The target is a GFA family protein.

Target sequence: MGVAAATGGCLCGKIRYRSRLPYRYAVHCHCSMCRRSSGAAFMTWVCFPRESFSFTNEQPAVRRTSAEVHRAHCPDCGAQIYMDYQDSSTIDVSIGTLDAADAIQALDNIWVSARLPLLKGFDSDLPQHDGFSPRT

Starting minibinder: GSTLSPSVEAQLDALMAKFYPKLQKALNALNYKEFRKVANKLFAQMADVLKKNKASAKDKKELEDYKKEMLKYAKDYIKEMKANLAKAASQ

Predicted starting complex, target first:
Amino acid sequence: MGVAAATGGCLCGKIRYRSRLPYRYAVHCHCSMCRRSSGAAFMTWVCFPRESFSFTNEQPAVRRTSAEVHRAHCPDCGAQIYMDYQDSSTIDVSIGTLDAADAIQALDNIWVSARLPLLKGFDSDLPQHDGFSPRT
Amino acid sequence: GSTLSPSVEAQLDALMAKFYPKLQKALNALNYKEFRKVANKLFAQMADVLKKNKASAKDKKELEDYKKEMLKYAKDYIKEMKANLAKAASQ
């Protein structure tokens, strides 16, 4: 069971995780909270079923960033590891922490009403949603 | 836990990496028929790797269980997403 899985971790190596494949979807989120919590212009999340996901080394530090959203980071190096919604059966990892990030295929852009103008045209062949999509 | 040698694990990982773009493309397109077709080819090749390396009965069963779980997950996911899209279209 441990082979042929997705793996990832933080910059310093203290946080490591794994999950079985396939992932559910990957999405470019342009909301202001994703921007502010990461310091990046947007965040690409890769969604896994929680039941197949586990940390294989140290646990990240978790903070609640809104009424129903938790975000986790490495307390040593600051890497943003995941976000999830309260009671969700899924967990969203930041694409930058995946070992095989090149293999990720994004599904759509969400929260595009908050997208920075400098990203005009970014992945524009994908669907564009002002909020969540029916698939996310 | 796997009892497979690192060399066998690397072969299985390479097979997953080879087939995965087509698996994810089919899943994103909500095409279960194509997903199943690609998964069958992938797991048949993984099973051949296990056979050639005299893998234990436990390792062979774990691989078959992984295949079954992946196919069930994909079928259920696609059904869920098609229902979500149909609901959104009716509103």

All structures and binding outcomes here are computed predictions, not measurements.

Q: Binder Glu69, on the third helix, forms a salt bridge with target Arg20. What does Glu69→Lys do?

A: Predicted affinity falls, and the starting design remains the running best. Lysine finds no steady partner, probably because its positive charge is repelled by the arginine that glutamate attracted.

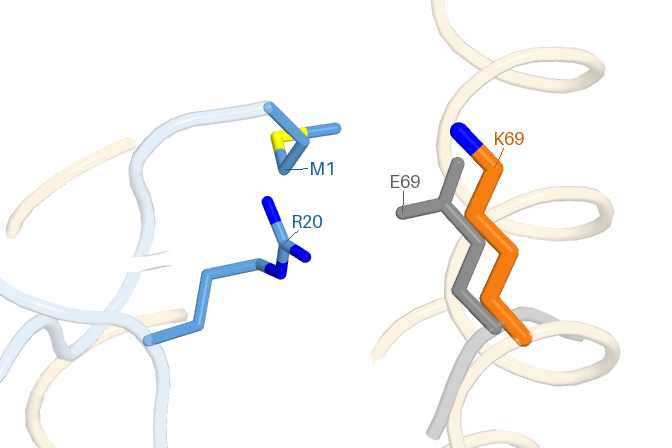
Glu69→Lys near target Met1 and Arg20, with the old side chain gray, the new one orange and target residues blue. Throughout, dashed lines are the polar contacts of just the one model drawn; some don't hold up in repeat predictions, and the text doesn't count them.

Q: Leu27, on the binder's first helix, rests against target Pro22. How does Leu27→Ile fare?

A: It brings a predicted loss. Isoleucine still reaches Pro22, but binder Met16 and Asn28 lose packing contacts. Branching closer to the backbone may disturb how this helix sits.

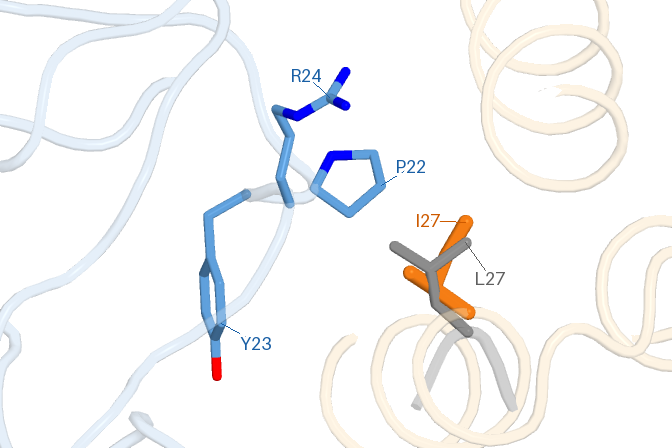
Leu27→Ile beside target Pro22, Tyr23 and Arg24.

Q: Binder Met70 meets the same proline from the third helix. What follows from Met70→Trp?

A: Predicted affinity falls sharply, and the model cannot place the binder reliably. A rigid double ring may be too bulky where flexible methionine fits.

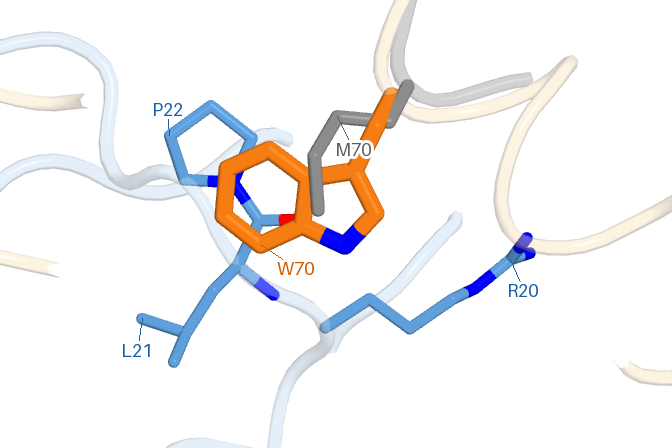
Met70→Trp, overlaid on the earlier design's pose, near target Arg20, Leu21 and Pro22.

Q: Binder Tyr73 lies against target Pro22, Arg24 and Pro49. What is the effect of Tyr73→Trp?

A: Predicted affinity is lower. Tryptophan keeps those partners, but the binder's first helix loses contacts with target Leu21, Tyr23 and Gln105. The larger ring may nudge the whole binder out of position.

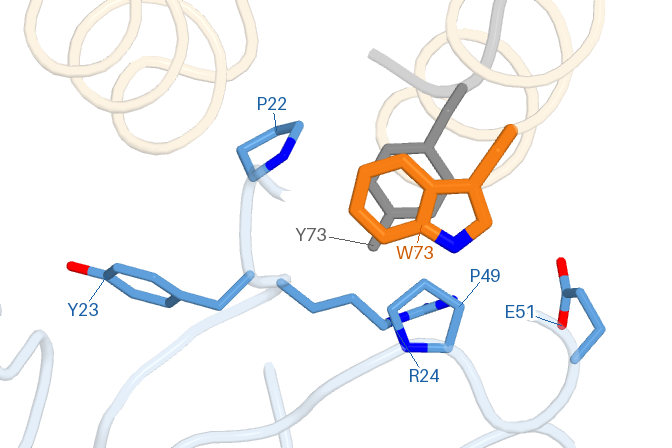
Tyr73→Trp among target Pro22, Arg24 and Pro49.

Q: Further along the third helix, binder Met81 touches target Arg135. What happens with Met81→Leu?

A: The swap is a predicted loss, and the binder's placement becomes uncertain. Methionine's long, unbranched chain may follow the arginine more easily, though there are no reliable contacts to check.

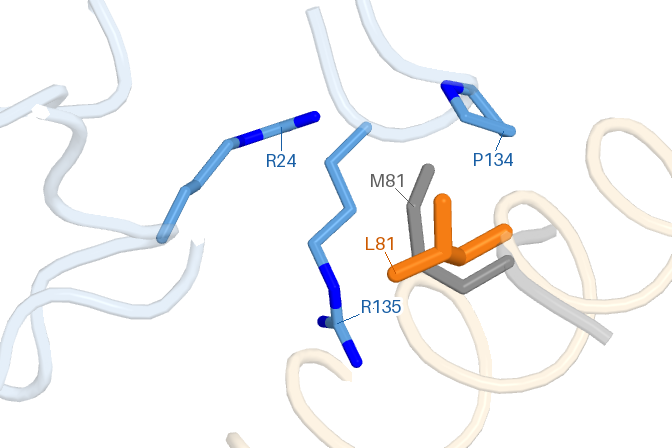
Met81→Leu near target Arg24, Pro134 and Arg135.

Q: Binder Glu80 makes a salt bridge with target Arg24. How does Glu80→Gln compare?

A: Predicted affinity falls, with no dependable bound arrangement. Glutamine has nearly the same shape but is neutral, which suggests that the negative charge matters.

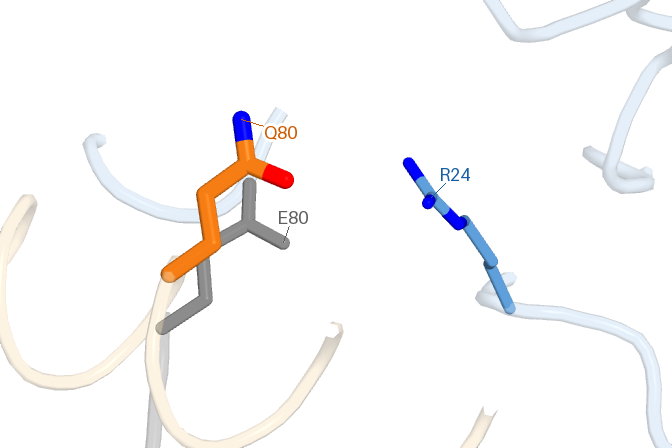
Glu80→Gln beside target Arg24.

Q: On the first helix, binder Tyr20 covers target Leu21, Pro22 and Tyr23 and hydrogen bonds to the Tyr23 backbone. What comes of Tyr20→Phe?

A: This step gives a predicted gain and becomes the running best. Phenylalanine gives up the hydrogen bond, keeps the packing and also reaches target Ala103. This largely nonpolar patch seems to prefer a ring without a hydroxyl, which is costly to shield from water.

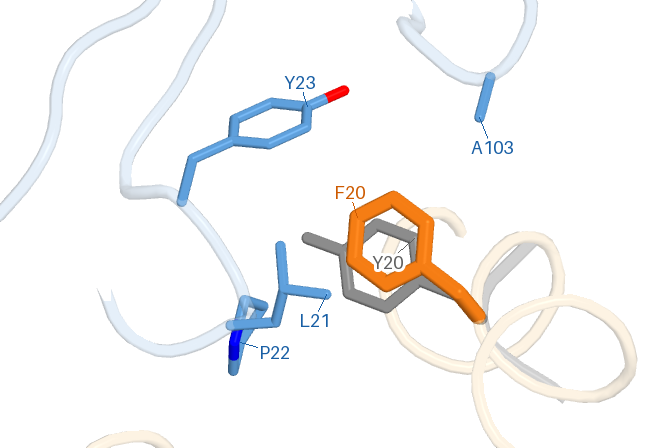
Tyr20→Phe against target Leu21, Pro22, Tyr23 and Ala103.

Q: Binder Met81 lies alongside target Arg135. What does Met81→Trp do?

A: Predicted affinity is lower. Tryptophan touches target Pro134 as well as Arg135, but binder Ala88 loses that proline. The added bulk may lever the end of the helix away.

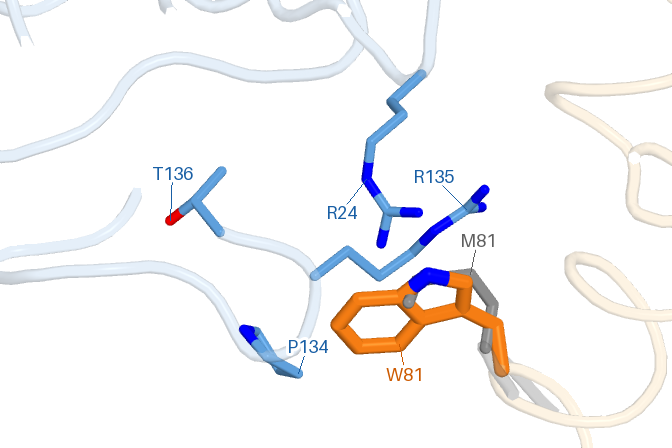
Met81→Trp near target Pro134, Arg135 and Thr136.

Q: Binder Asn28, on the first helix, touches target Leu107, and its backbone hydrogen bonds to target Arg135. What about Asn28→Gln?

A: A predicted loss follows. The backbone bond survives, but glutamine trades Leu107 for target Gln105. An extra carbon may make the amide too long for this spot.

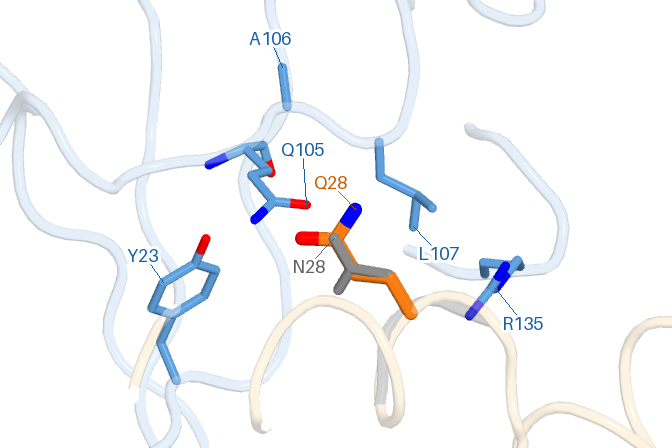
Asn28→Gln among target Gln105, Leu107 and Arg135.

Q: Leu30, in a binder loop, leans on target Arg135. How does Leu30→Trp turn out?

A: The predicted loss is large. Tryptophan still meets Arg135, but binder Leu85 loses that arginine and Ala88 loses target Pro134. The big ring probably crowds out the end of the third helix.

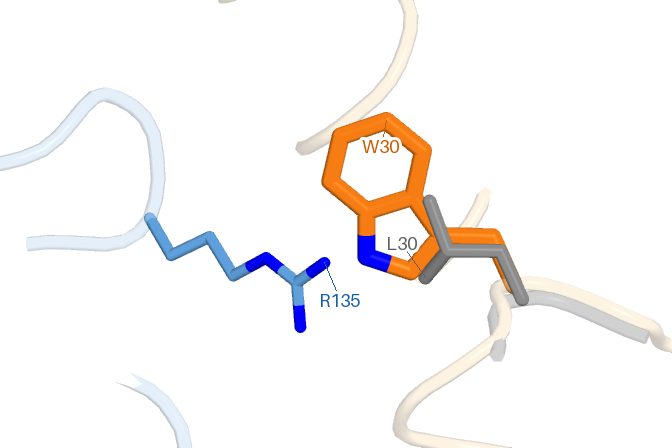
Leu30→Trp beside target Arg135.

Q: Binder Met16 contacts target Ala4 and Leu21, while Glu80 pairs with target Arg24. What is the result of Met16→Phe/Glu80→His?

A: Predicted affinity falls. Phenylalanine adds target Val3, but nearby binder Glu9 and Asp13 lose their contacts, and histidine has no lasting partner. Losing the salt bridge would fit the Glu80→Gln result, though either swap could be responsible.

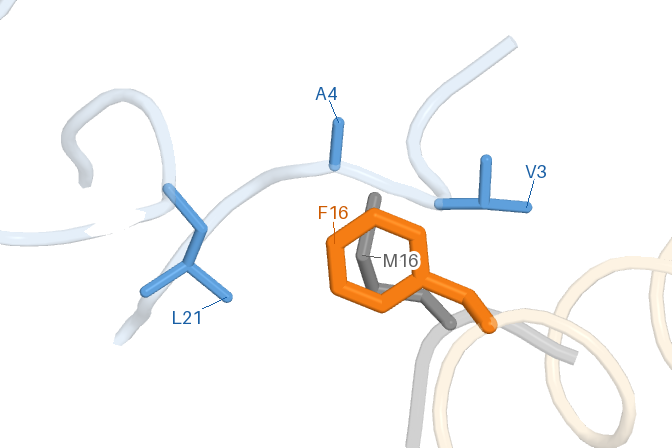
Met16→Phe near target Val3, Ala4 and Leu21.

Q: The ring of binder Tyr73 sits against target Pro22, Arg24 and Pro49. What does Tyr73→Phe bring?

A: Predicted affinity rises, and this swap joins Phe20 in the running best. The partners are unchanged, so contacts alone do not explain it. Together with the tryptophan result, it suggests a snug site suited to a compact, nonpolar ring.

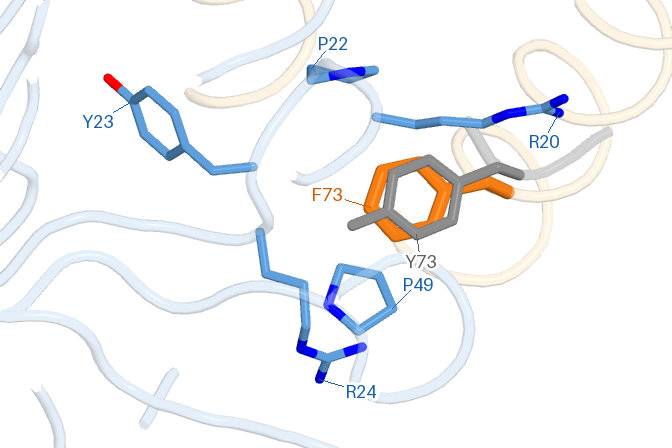
Tyr73→Phe among target Pro22, Arg24 and Pro49.

Q: Binder Glu62, on the third helix, only grazes target Met1. What happens with Glu62→Gln?

A: Predicted affinity is essentially unchanged, and the swap is not kept. Glutamine brushes Met1 just as lightly. Unlike Glu80, this glutamate has no salt bridge to the target, so its charge probably matters little.

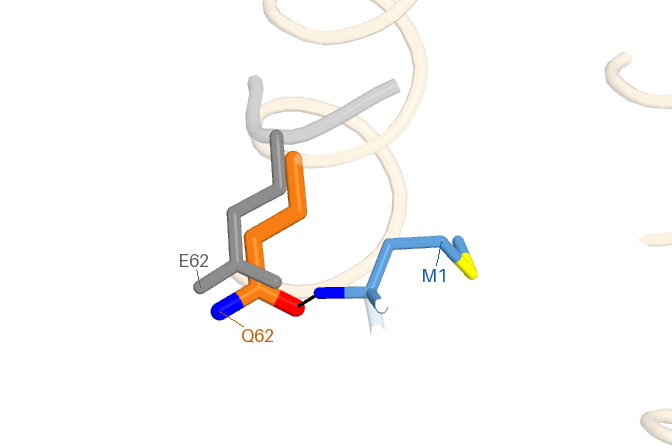
Glu62→Gln beside target Met1.

Q: Binder Tyr66 touches target Met1 and Arg20 and hydrogen bonds to the backbone at Ala4 and Leu21; binder Glu80 pairs with target Arg24. How does Tyr66→Trp/Glu80→Leu fare?

A: Predicted affinity is much lower. Tryptophan lies against Met1, Ala4 and Arg20 without the hydrogen bonds, and leucine cannot form the salt bridge. Both swaps remove polar anchors, and their shares of the loss cannot be separated.

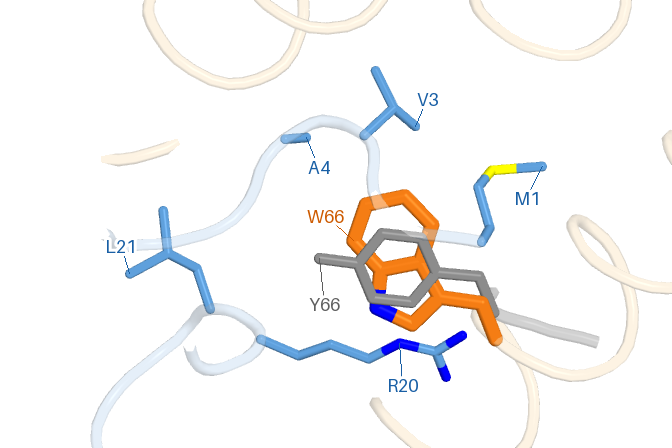
Tyr66→Trp near target Met1, Ala4, Arg20 and Leu21.

Q: In the running best, binder Asn28 hydrogen bonds to the backbone of target Gln105, touches Leu107 and uses its own backbone to bond with Arg135. What follows from Asn28→Glu?

A: This is a predicted loss. Only the Arg135 bond remains, and binder Pro21 also loses its hydrogen bond to Gln105. Like glutamine, glutamate may be too long, and it lacks asparagine's side-chain hydrogen bond donor.

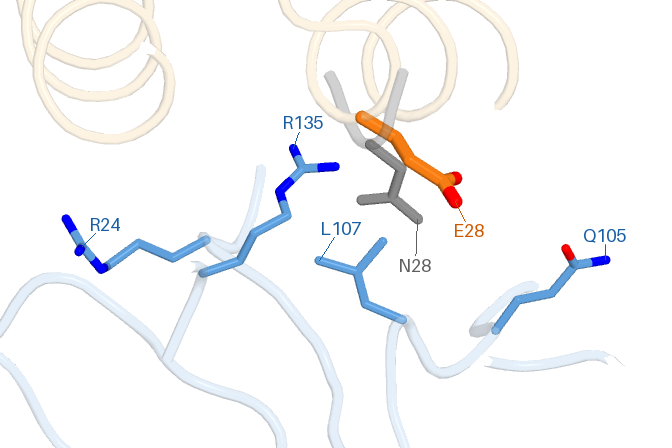
Asn28→Glu near target Gln105, Leu107 and Arg135.

Q: On the first helix, binder Glu9 touches target Val3, and binder Gln24 meets target Gln105 and Tyr23, hydrogen bonding to the latter's backbone. What does Glu9→Tyr/Gln24→Tyr do?

A: Predicted affinity falls steeply. Both tyrosines keep the old contacts, and binder Tyr24 adds target Pro22, but binder Asn28, Phe35 and Leu63 lose interactions. Crowding around Pro22 is plausible, although neither swap is tested alone.

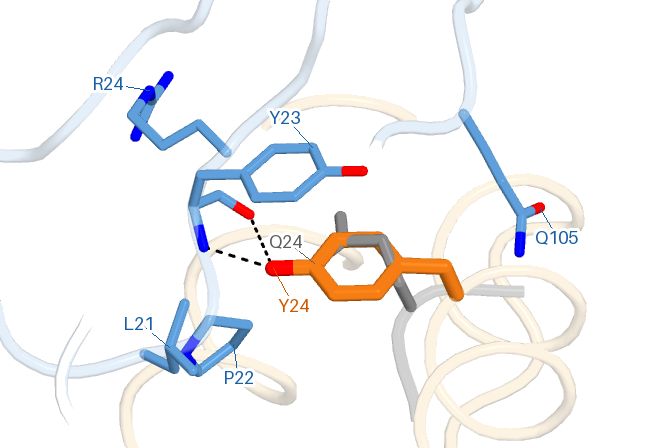
Gln24→Tyr among target Pro22, Tyr23 and Gln105.

Q: Binder Glu9 rests on target Val3, and Phe35, on the binder's second helix, reaches target Pro22. What comes of Glu9→Arg/Phe35→Leu?

A: Predicted affinity is higher, and both swaps enter the running best. Arginine keeps the Val3 contact, while leucine no longer touches the target steadily. Binder Tyr66 gains packing against target Ala4, and Asn28 loses its bond to target Gln105. These shifts do not clearly explain the gain, and neither swap can be credited alone.

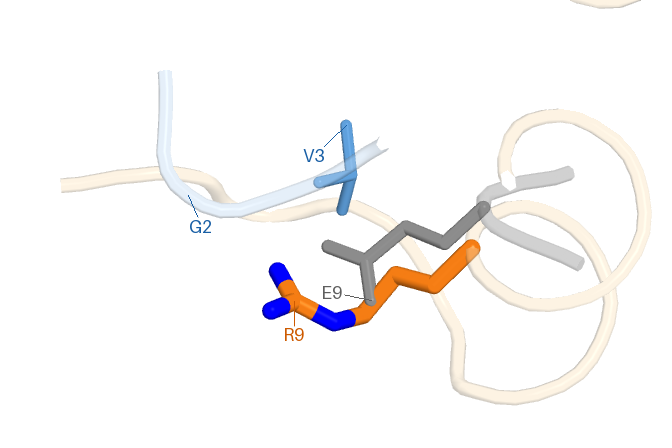
Glu9→Arg beside target Gly2 and Val3.

Q: Binder Leu23, on the first helix, makes only glancing contact with target Pro22. What is the effect of Leu23→Gly?

A: Predicted affinity falls. Glycine has no stable target contact, and binder Gln24 and Asn28 lose their packing against target Gln105 and Leu107, respectively. Removing the side chain and adding flexibility probably loosens the helix that positions them.

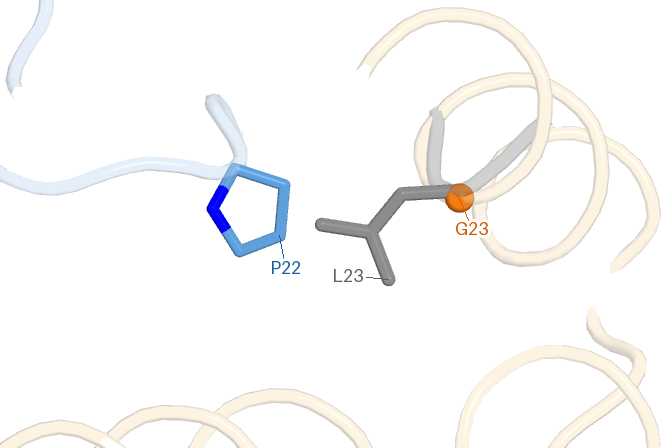
Leu23→Gly near target Pro22.

Q: Binder Arg9 touches target Val3, and binder Met81 touches target Arg135. How does Arg9→Ser/Met81→Val compare?

A: The pair gives a predicted loss. Both shorter residues keep their partners, but contacts shift: binder Leu85 loses Arg135, and binder Pro21 and Gln24 lose target Gln105. The result fits the earlier preference for Met81, though serine may contribute.

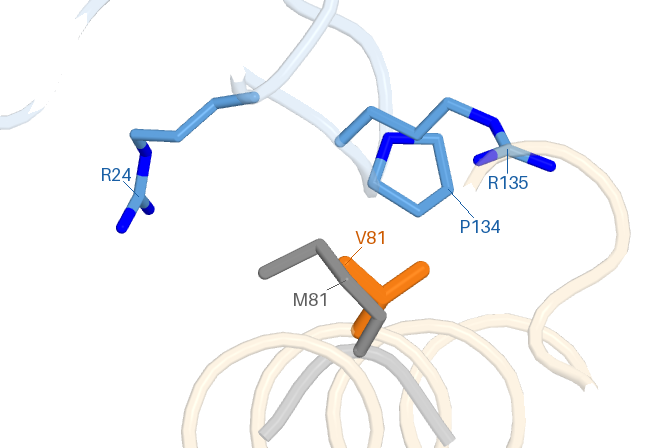
Met81→Val near target Arg24, Pro134 and Arg135.

The overall best carries Glu9→Arg/Tyr20→Phe/Phe35→Leu/Tyr73→Phe. Its predicted affinity is much higher than the starting design's, and its interface is modelled with confidence.

Final sequence: GSTLSPSVRAQLDALMAKFFPKLQKALNALNYKELRKVANKLFAQMADVLKKNKASAKDKKELEDYKKEMLKFAKDYIKEMKANLAKAASQ

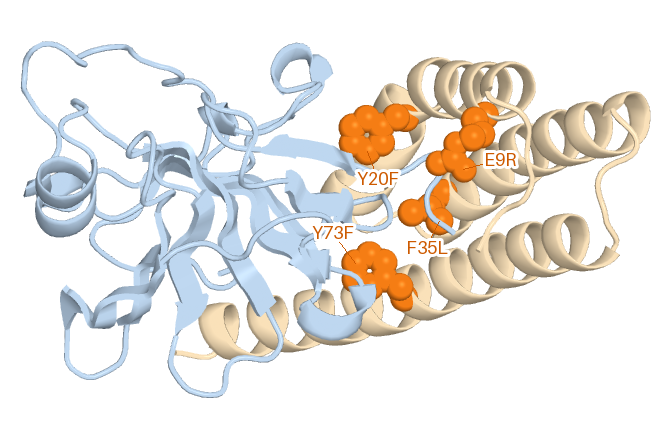
The final complex, with the target pale blue, the binder pale orange and side chains that differ from the start as orange spheres.

The predictions favor close-fitting nonpolar side chains around the target's Leu21, Pro22 and Tyr23 loop and nearby Pro49: phenylalanine at binder positions 20 and 73, leucine at 27 and methionine at 70. Binder Leu23 appears to support this patch. They also favor acidic binder Glu69 and Glu80 opposite target Arg20 and Arg24, short Asn28 beside target Leu107, and Leu30 and flexible Met81 against target Arg135. Binder Tyr66 and Gln24 supply modelled hydrogen bonds to the target backbone, though neither is varied alone, and Arg9 and Leu35 are supported only as a pair.

The swaps to avoid, by these predictions, are those that remove either salt bridge, lengthen binder Asn28, replace Leu23 with glycine, or put tryptophan at binder positions 30, 70, 73 or 81, where its bulk seems to unsettle the surrounding fit.